Client: The target is an archaeal SprT-like domain-containing protein: MAKPSPEQLLLLEDFRHIASQVLVELGVVTRNMLASIDQIPLTVLKRSATIRHGSTKWKIGMPVYGTPDEVGEISLHPELLKPSWRSYGVWVMYHELIHACGYVRHDRNFRKIEASWPEKASKGLGKYFTTYLRSKKYEWNWTCPSCNSVYLRQRKSNGRYACRNCKETLVDVHRIPQNS

The starting minibinder is: MTEEKFMELMQRVLGISPEELQKDIRNPKQLAEQIEQSSDDPPGNPNAYRLGSSEDEEEEEEEDD

Where does it sit?

Consultant: Its first helix lies against target Ile18, Val22 and Trp117, its second runs past target Trp85, Leu125 and Tyr128, and a short strand pairs with target Ala162. All structures and changes in binding here come from computation, not measurement.

Client: Is binding preserved with glutamate 36 to methionine plus asparagine 45 to glycine?

Consultant: Preserved and improved, by prediction. In helix two, Met36 trades a salt bridge with target Lys127 for packing on Thr131. Loop position 45 goes from grazing target Arg164 to grazing Arg134. The binder shifts, its Glu20 and Asp24 gaining salt bridges to target Arg86. Neither mutation can be credited alone; both enter the baseline.

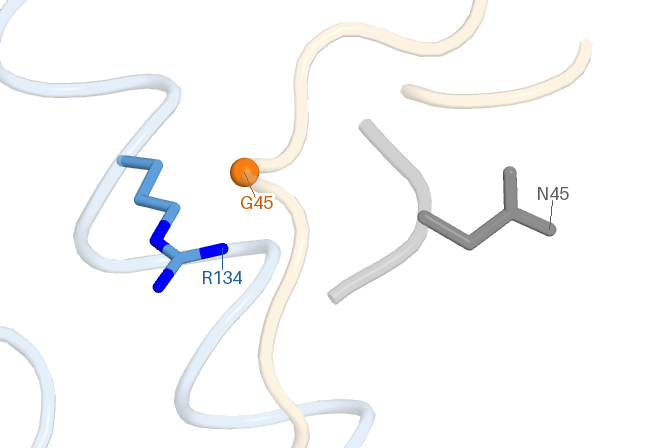
Asparagine 45 to glycine near target Arg134, with old side chains gray, new ones orange and target residues blue. Only one of the repeated predictions is pictured each time, with dashes for its possible hydrogen bonds; the text counts only contacts that most of the models share.

Client: Hypothetically, would leucine 9 to tryptophan with glycine 52 to serine bind worse or better?

Consultant: Much worse, as modelled, with no reliable placement. Leu9, in helix one, packs against target Ile18 and Gln21, while loop residue Gly52 has no lasting contact. Tryptophan may be too bulky, though serine could contribute.

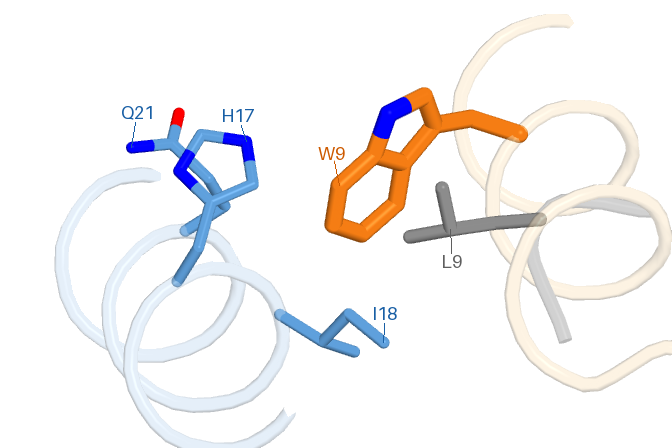
Leucine 9 to tryptophan beside target His17, Ile18 and Gln21.

Client: Is aspartate 41 to tyrosine with leucine 51 to arginine favourable or unfavourable?

Consultant: Neither; the prediction looks neutral. Both sit in loops. Tyr41 gives up a salt bridge with target Arg153 to rest on Val150. Arg51 gains packing on target Arg160 and Tyr161 and hydrogen bonds to Arg160, Lys167 and Thr169, without net benefit.

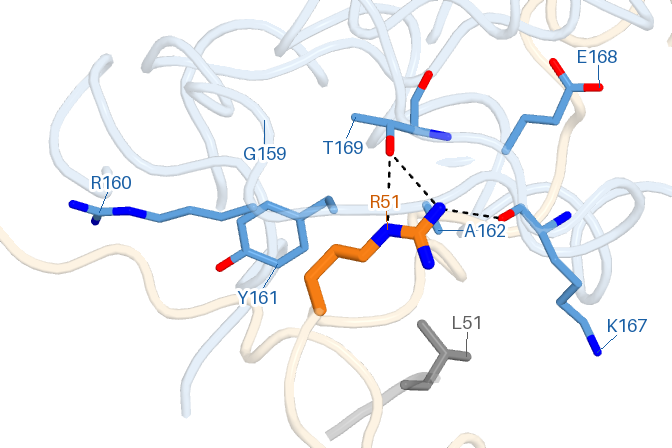
Leucine 51 to arginine near target Arg160, Tyr161, Lys167 and Thr169.

Client: Gain, loss or no change from glutamate 3 to lysine with alanine 32 to methionine?

Consultant: No change predicted. Lys3 removes a like-charge pairing between helix one and target Glu119. In helix two, Met32 keeps target Tyr128 and adds Thr131. But binder Phe6 slips off target Ile18, Val22 and Glu119, perhaps cancelling any benefit.

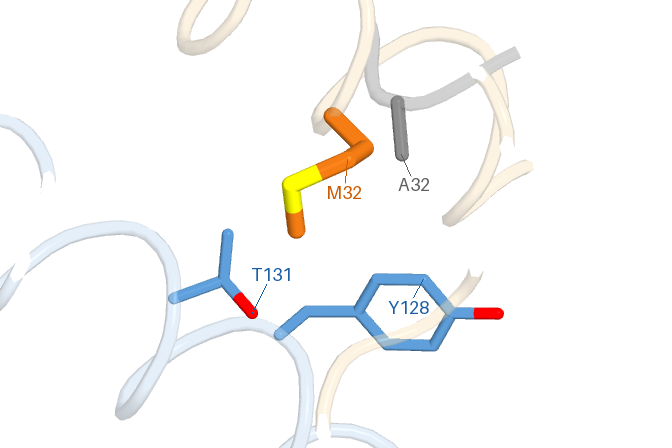
Alanine 32 to methionine beside target Tyr128 and Thr131.

Client: Does binding survive alanine 48 to proline?

Consultant: Yes, it is essentially preserved in the model. This strand position goes from no stable contact to nestling against target Trp142, Tyr151, Tyr161 and Leu170. The contacts don't explain why that brings no gain.

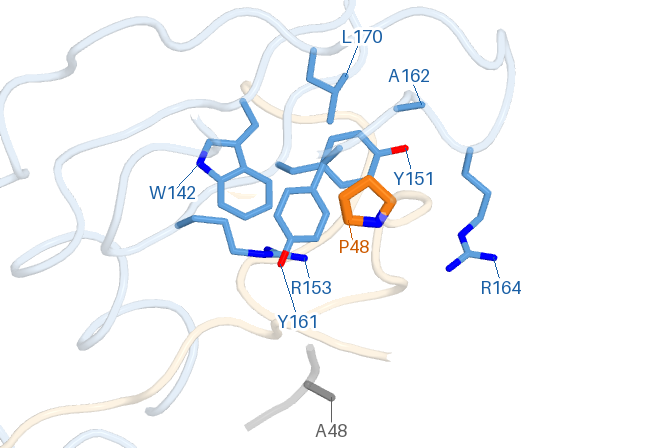
Alanine 48 to proline among target Trp142, Tyr151, Tyr161 and Leu170.

Client: Would aspartate 41 to tyrosine alone make things worse or better?

Consultant: Neither, by prediction. Again the salt bridge to target Arg153 gives way to packing on Val150, apparently an even exchange.

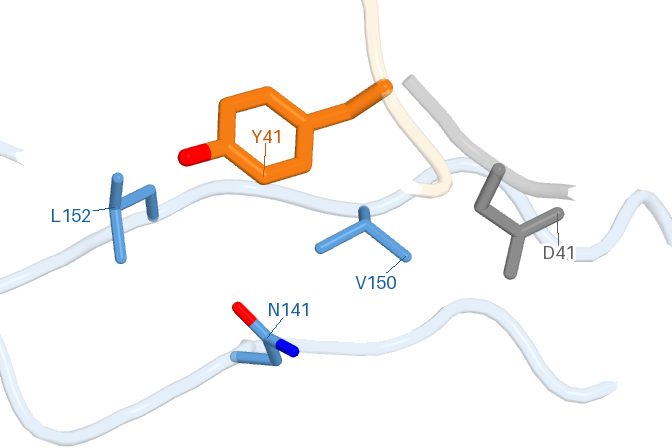
Aspartate 41 to tyrosine near target Asn141, Val150 and Leu152.

Client: State whether leucine 51 to valine with glutamate 59 to asparagine is favourable.

Consultant: The prediction is neutral. Leu51 has no firm contact in this baseline, and valine only brushes target Arg160. Position 59, in the acidic tail, stays unengaged.

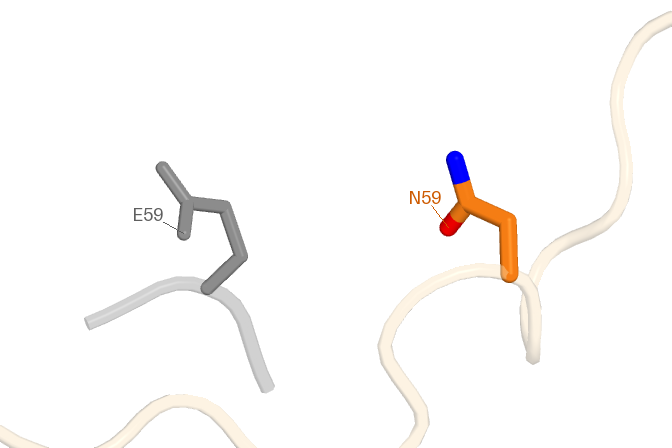
Glutamate 59 to asparagine, with no target residue close enough to draw.

Client: Gain, loss or no change from phenylalanine 6 to tryptophan?

Consultant: A large predicted loss, leaving no trustworthy pose. Phe6, in helix one, fits among target Ile18, Val22, Trp117, Pro118 and Glu119. That largely hydrophobic pocket probably cannot accommodate the larger ring system.

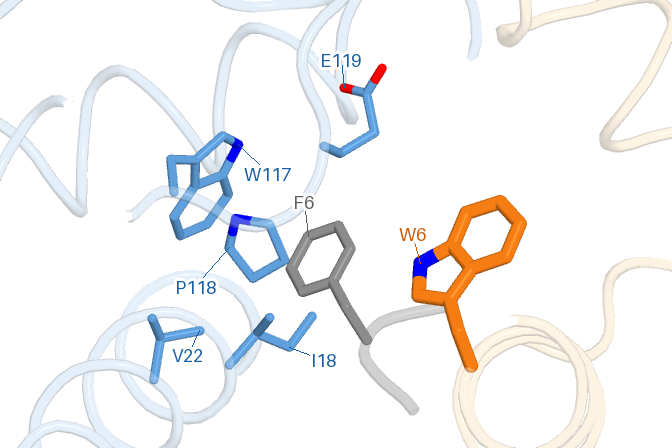
Phenylalanine 6 to tryptophan among target Ile18, Val22, Trp117, Pro118 and Glu119.

Client: Is binding preserved with leucine 9 to alanine plus glutamate 59 to lysine?

Consultant: No, predicted binding is sharply reduced. Alanine scarcely reaches target Ile18 and Gln21, which leucine covers, and the shifted binder loses its salt bridges to target Arg86. Position 59 makes no lasting contact either way, so lost packing is the likelier cause.

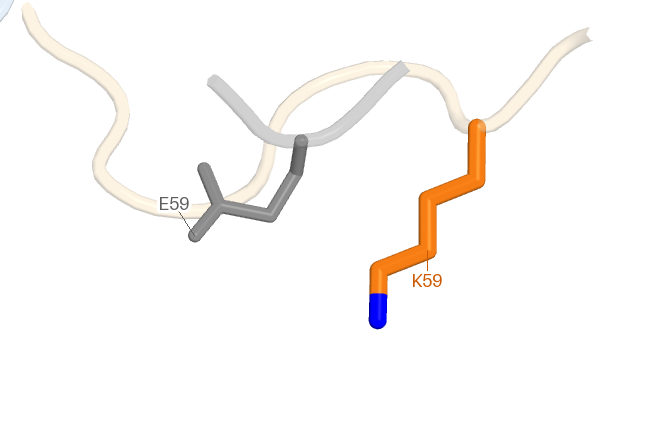
Glutamate 59 to lysine, with no target residue within drawing range.

Client: Would isoleucine 25 to histidine with glutamate 33 to isoleucine be worse or better?

Consultant: Worse, as computed. In helix two, Ile25 packs on target Glu119 and Glu33 skims Tyr128; neither replacement holds a contact. Losing isoleucine's nonpolar packing may matter more, but this mutant cannot separate the two.

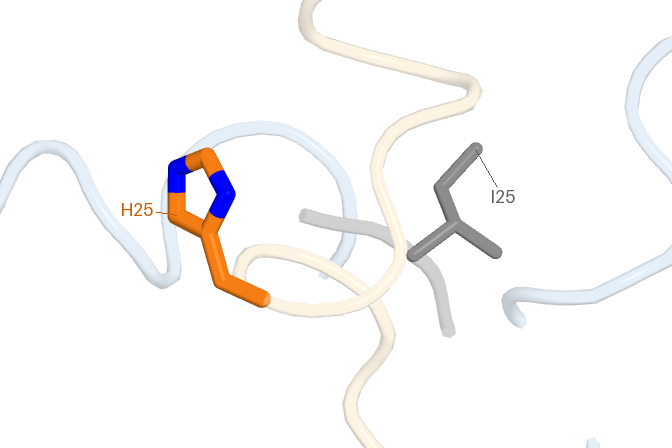
Isoleucine 25 to histidine, with no target residue near enough to show.

Client: Is glutamate 33 to lysine with glutamate 58 to alanine favourable or unfavourable?

Consultant: Neither, in the model. Position 33 loses only its faint touch on target Tyr128, and tail position 58 stays free, so neither charge seems needed.

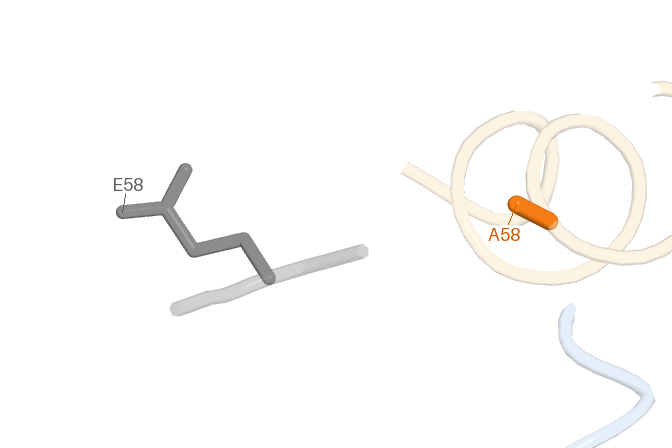
Glutamate 58 to alanine, with no target residue close enough to draw.

Client: Gain, loss or no change from phenylalanine 6 to proline with glutamate 33 to lysine?

Consultant: A large predicted loss, with no dependable pose. Lys33 is tolerated in the previous mutant, which points to proline. It removes the aromatic ring from the target's Trp117 pocket and, lacking a backbone NH, may distort helix one.

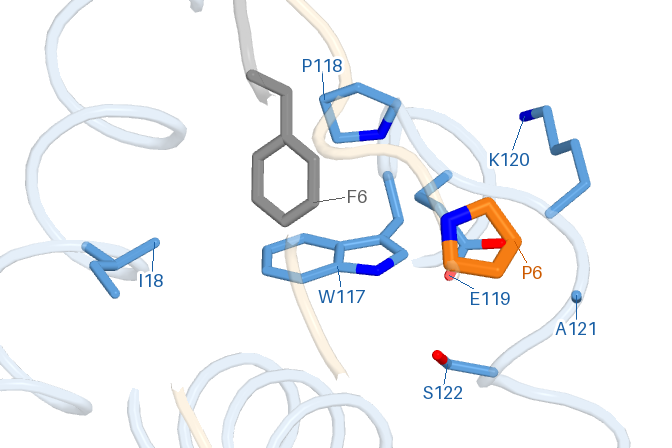
Phenylalanine 6 to proline near target Ile18, Trp117, Pro118 and Glu119.

Client: Is binding preserved with proline 28 to isoleucine?

Consultant: Preserved and greatly improved, by prediction. In helix two, proline contacts target Ser84, Trp85 and Leu125; isoleucine keeps the last two and reaches Tyr128. Its larger hydrocarbon side chain probably fills this hydrophobic patch better, and removing proline may steady the helix. Binder Asp24 now meets target Ser84. Ile28 joins the baseline.

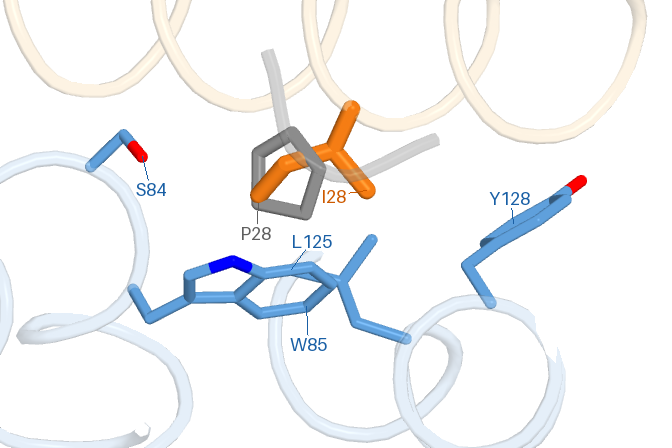
Proline 28 to isoleucine beside target Ser84, Trp85, Leu125 and Tyr128.

Client: On that baseline, would phenylalanine 6 to tryptophan with asparagine 47 to glutamine be worse or better?

Consultant: Much worse, as modelled. Trp6 keeps target Trp117, Pro118 and Glu119 but loses Ile18 and Val22. Loop residue 47 leaves target Tyr151 for Thr130 and a hydrogen bond to Arg134. Tryptophan is the main suspect, given its earlier result alone.

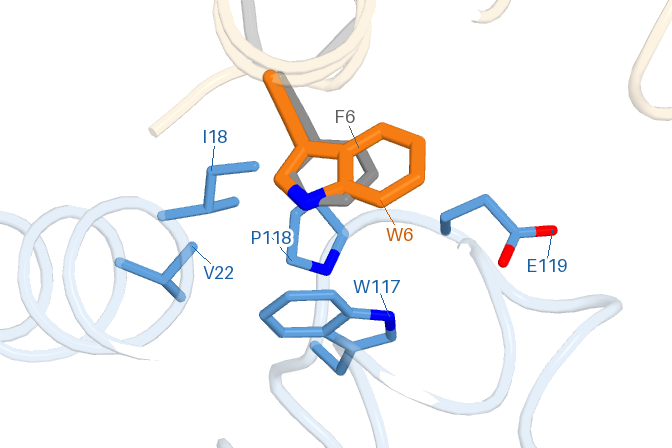
Phenylalanine 6 to tryptophan with target Ile18, Val22, Trp117, Pro118 and Glu119.

Client: State whether aspartate 56 to glycine is favourable or unfavourable.

Consultant: Neither; it is predicted to be neutral. This tail position has no persistent contact before or after.

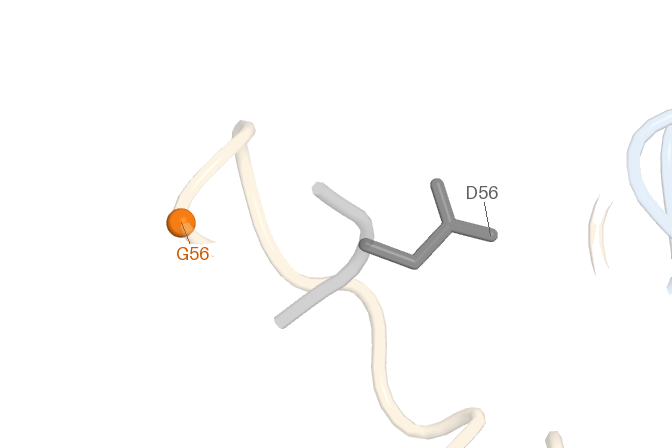
Aspartate 56 to glycine, with no target residue within drawing range.

Client: Gain, loss or no change from glutamate 59 to glutamine?

Consultant: No change expected. Charged or uncharged, this side chain finds no stable partner on the target.

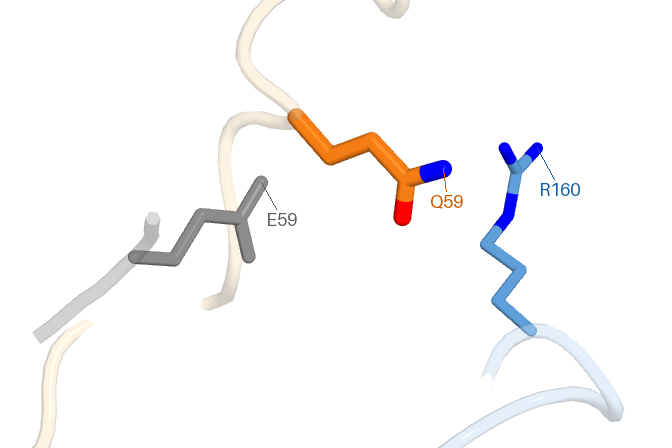
Glutamate 59 to glutamine, shown with target Arg160.

Client: Does binding hold with glutamate 3 to lysine plus aspartate 56 to glutamate?

Consultant: Yes, it is essentially preserved by prediction. Lys3 ends the like-charge pairing with target Glu119 and grazes Pro118, while Glu56 gains a salt bridge to target Arg160. Such peripheral charges may be too exposed to water to add much.

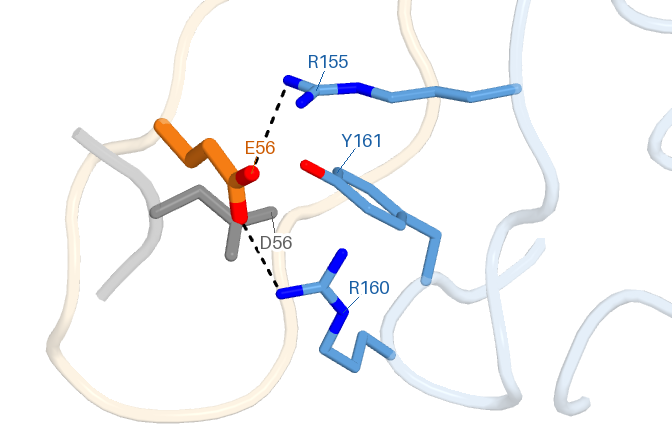
Aspartate 56 to glutamate near target Arg155, Arg160 and Tyr161.

Client: Would phenylalanine 6 to methionine with alanine 48 to arginine be worse or better?

Consultant: Much worse in the prediction, and the binder docks differently. Met6 meets target Leu26 and keeps only Pro118 from the original pocket. Position 48 leaves target Tyr151, its backbone hydrogen-bonding to Thr130. Flexible methionine may replace the ring poorly, but arginine could share responsibility.

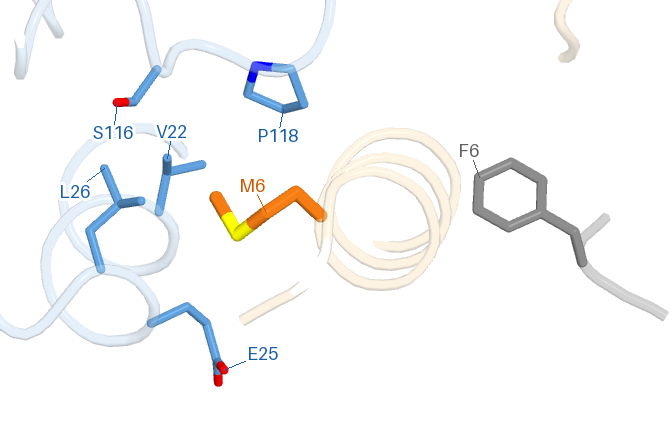
Phenylalanine 6 to methionine near target Val22, Leu26 and Pro118.

Client: Which design comes out best overall?

Consultant: The one carrying Ile28, Met36 and Gly45, with a confidently modelled interface and far better predicted binding than the start: MTEEKFMELMQRVLGISPEELQKDIRNIKQLAEQIMQSSDDPPGGPNAYRLGSSEDEEEEEEEDD

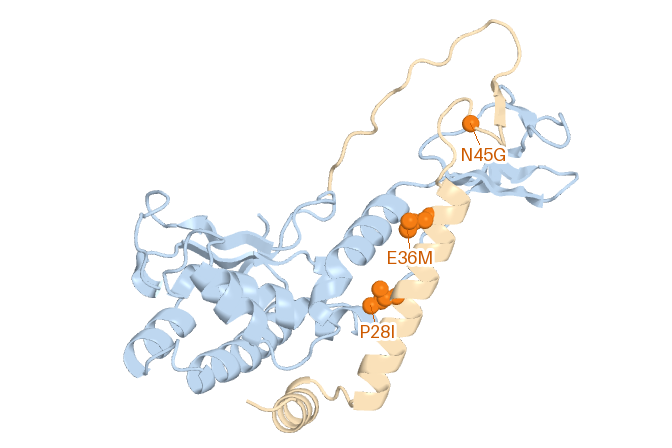
The final complex, with the target pale blue, the binder pale orange and side chains that differ from the start as orange spheres.

Client: So what does this target want from a binder?

Consultant: The predictions favour closely fitted hydrophobic side chains on both helices. In the first, that means Phe6 in the pocket of target Ile18, Val22 and Trp117, with Leu9, Met10, Val13 and Leu14 also covering target Ile18. In the second, it means Ile28 against target Trp85, Leu125 and Tyr128, and probably a nonpolar residue at 25. Met36 and Gly45 are favoured as a pair. Binder Tyr49 and Leu51 add backbone hydrogen bonds to target Ala162 and Arg160, though extra side-chain contacts nearby bring no predicted gain, nor does retuning the tail's charges. The predictions argue against proline at 28, against replacing Phe6 and, less certainly, against making position 9 much larger or smaller.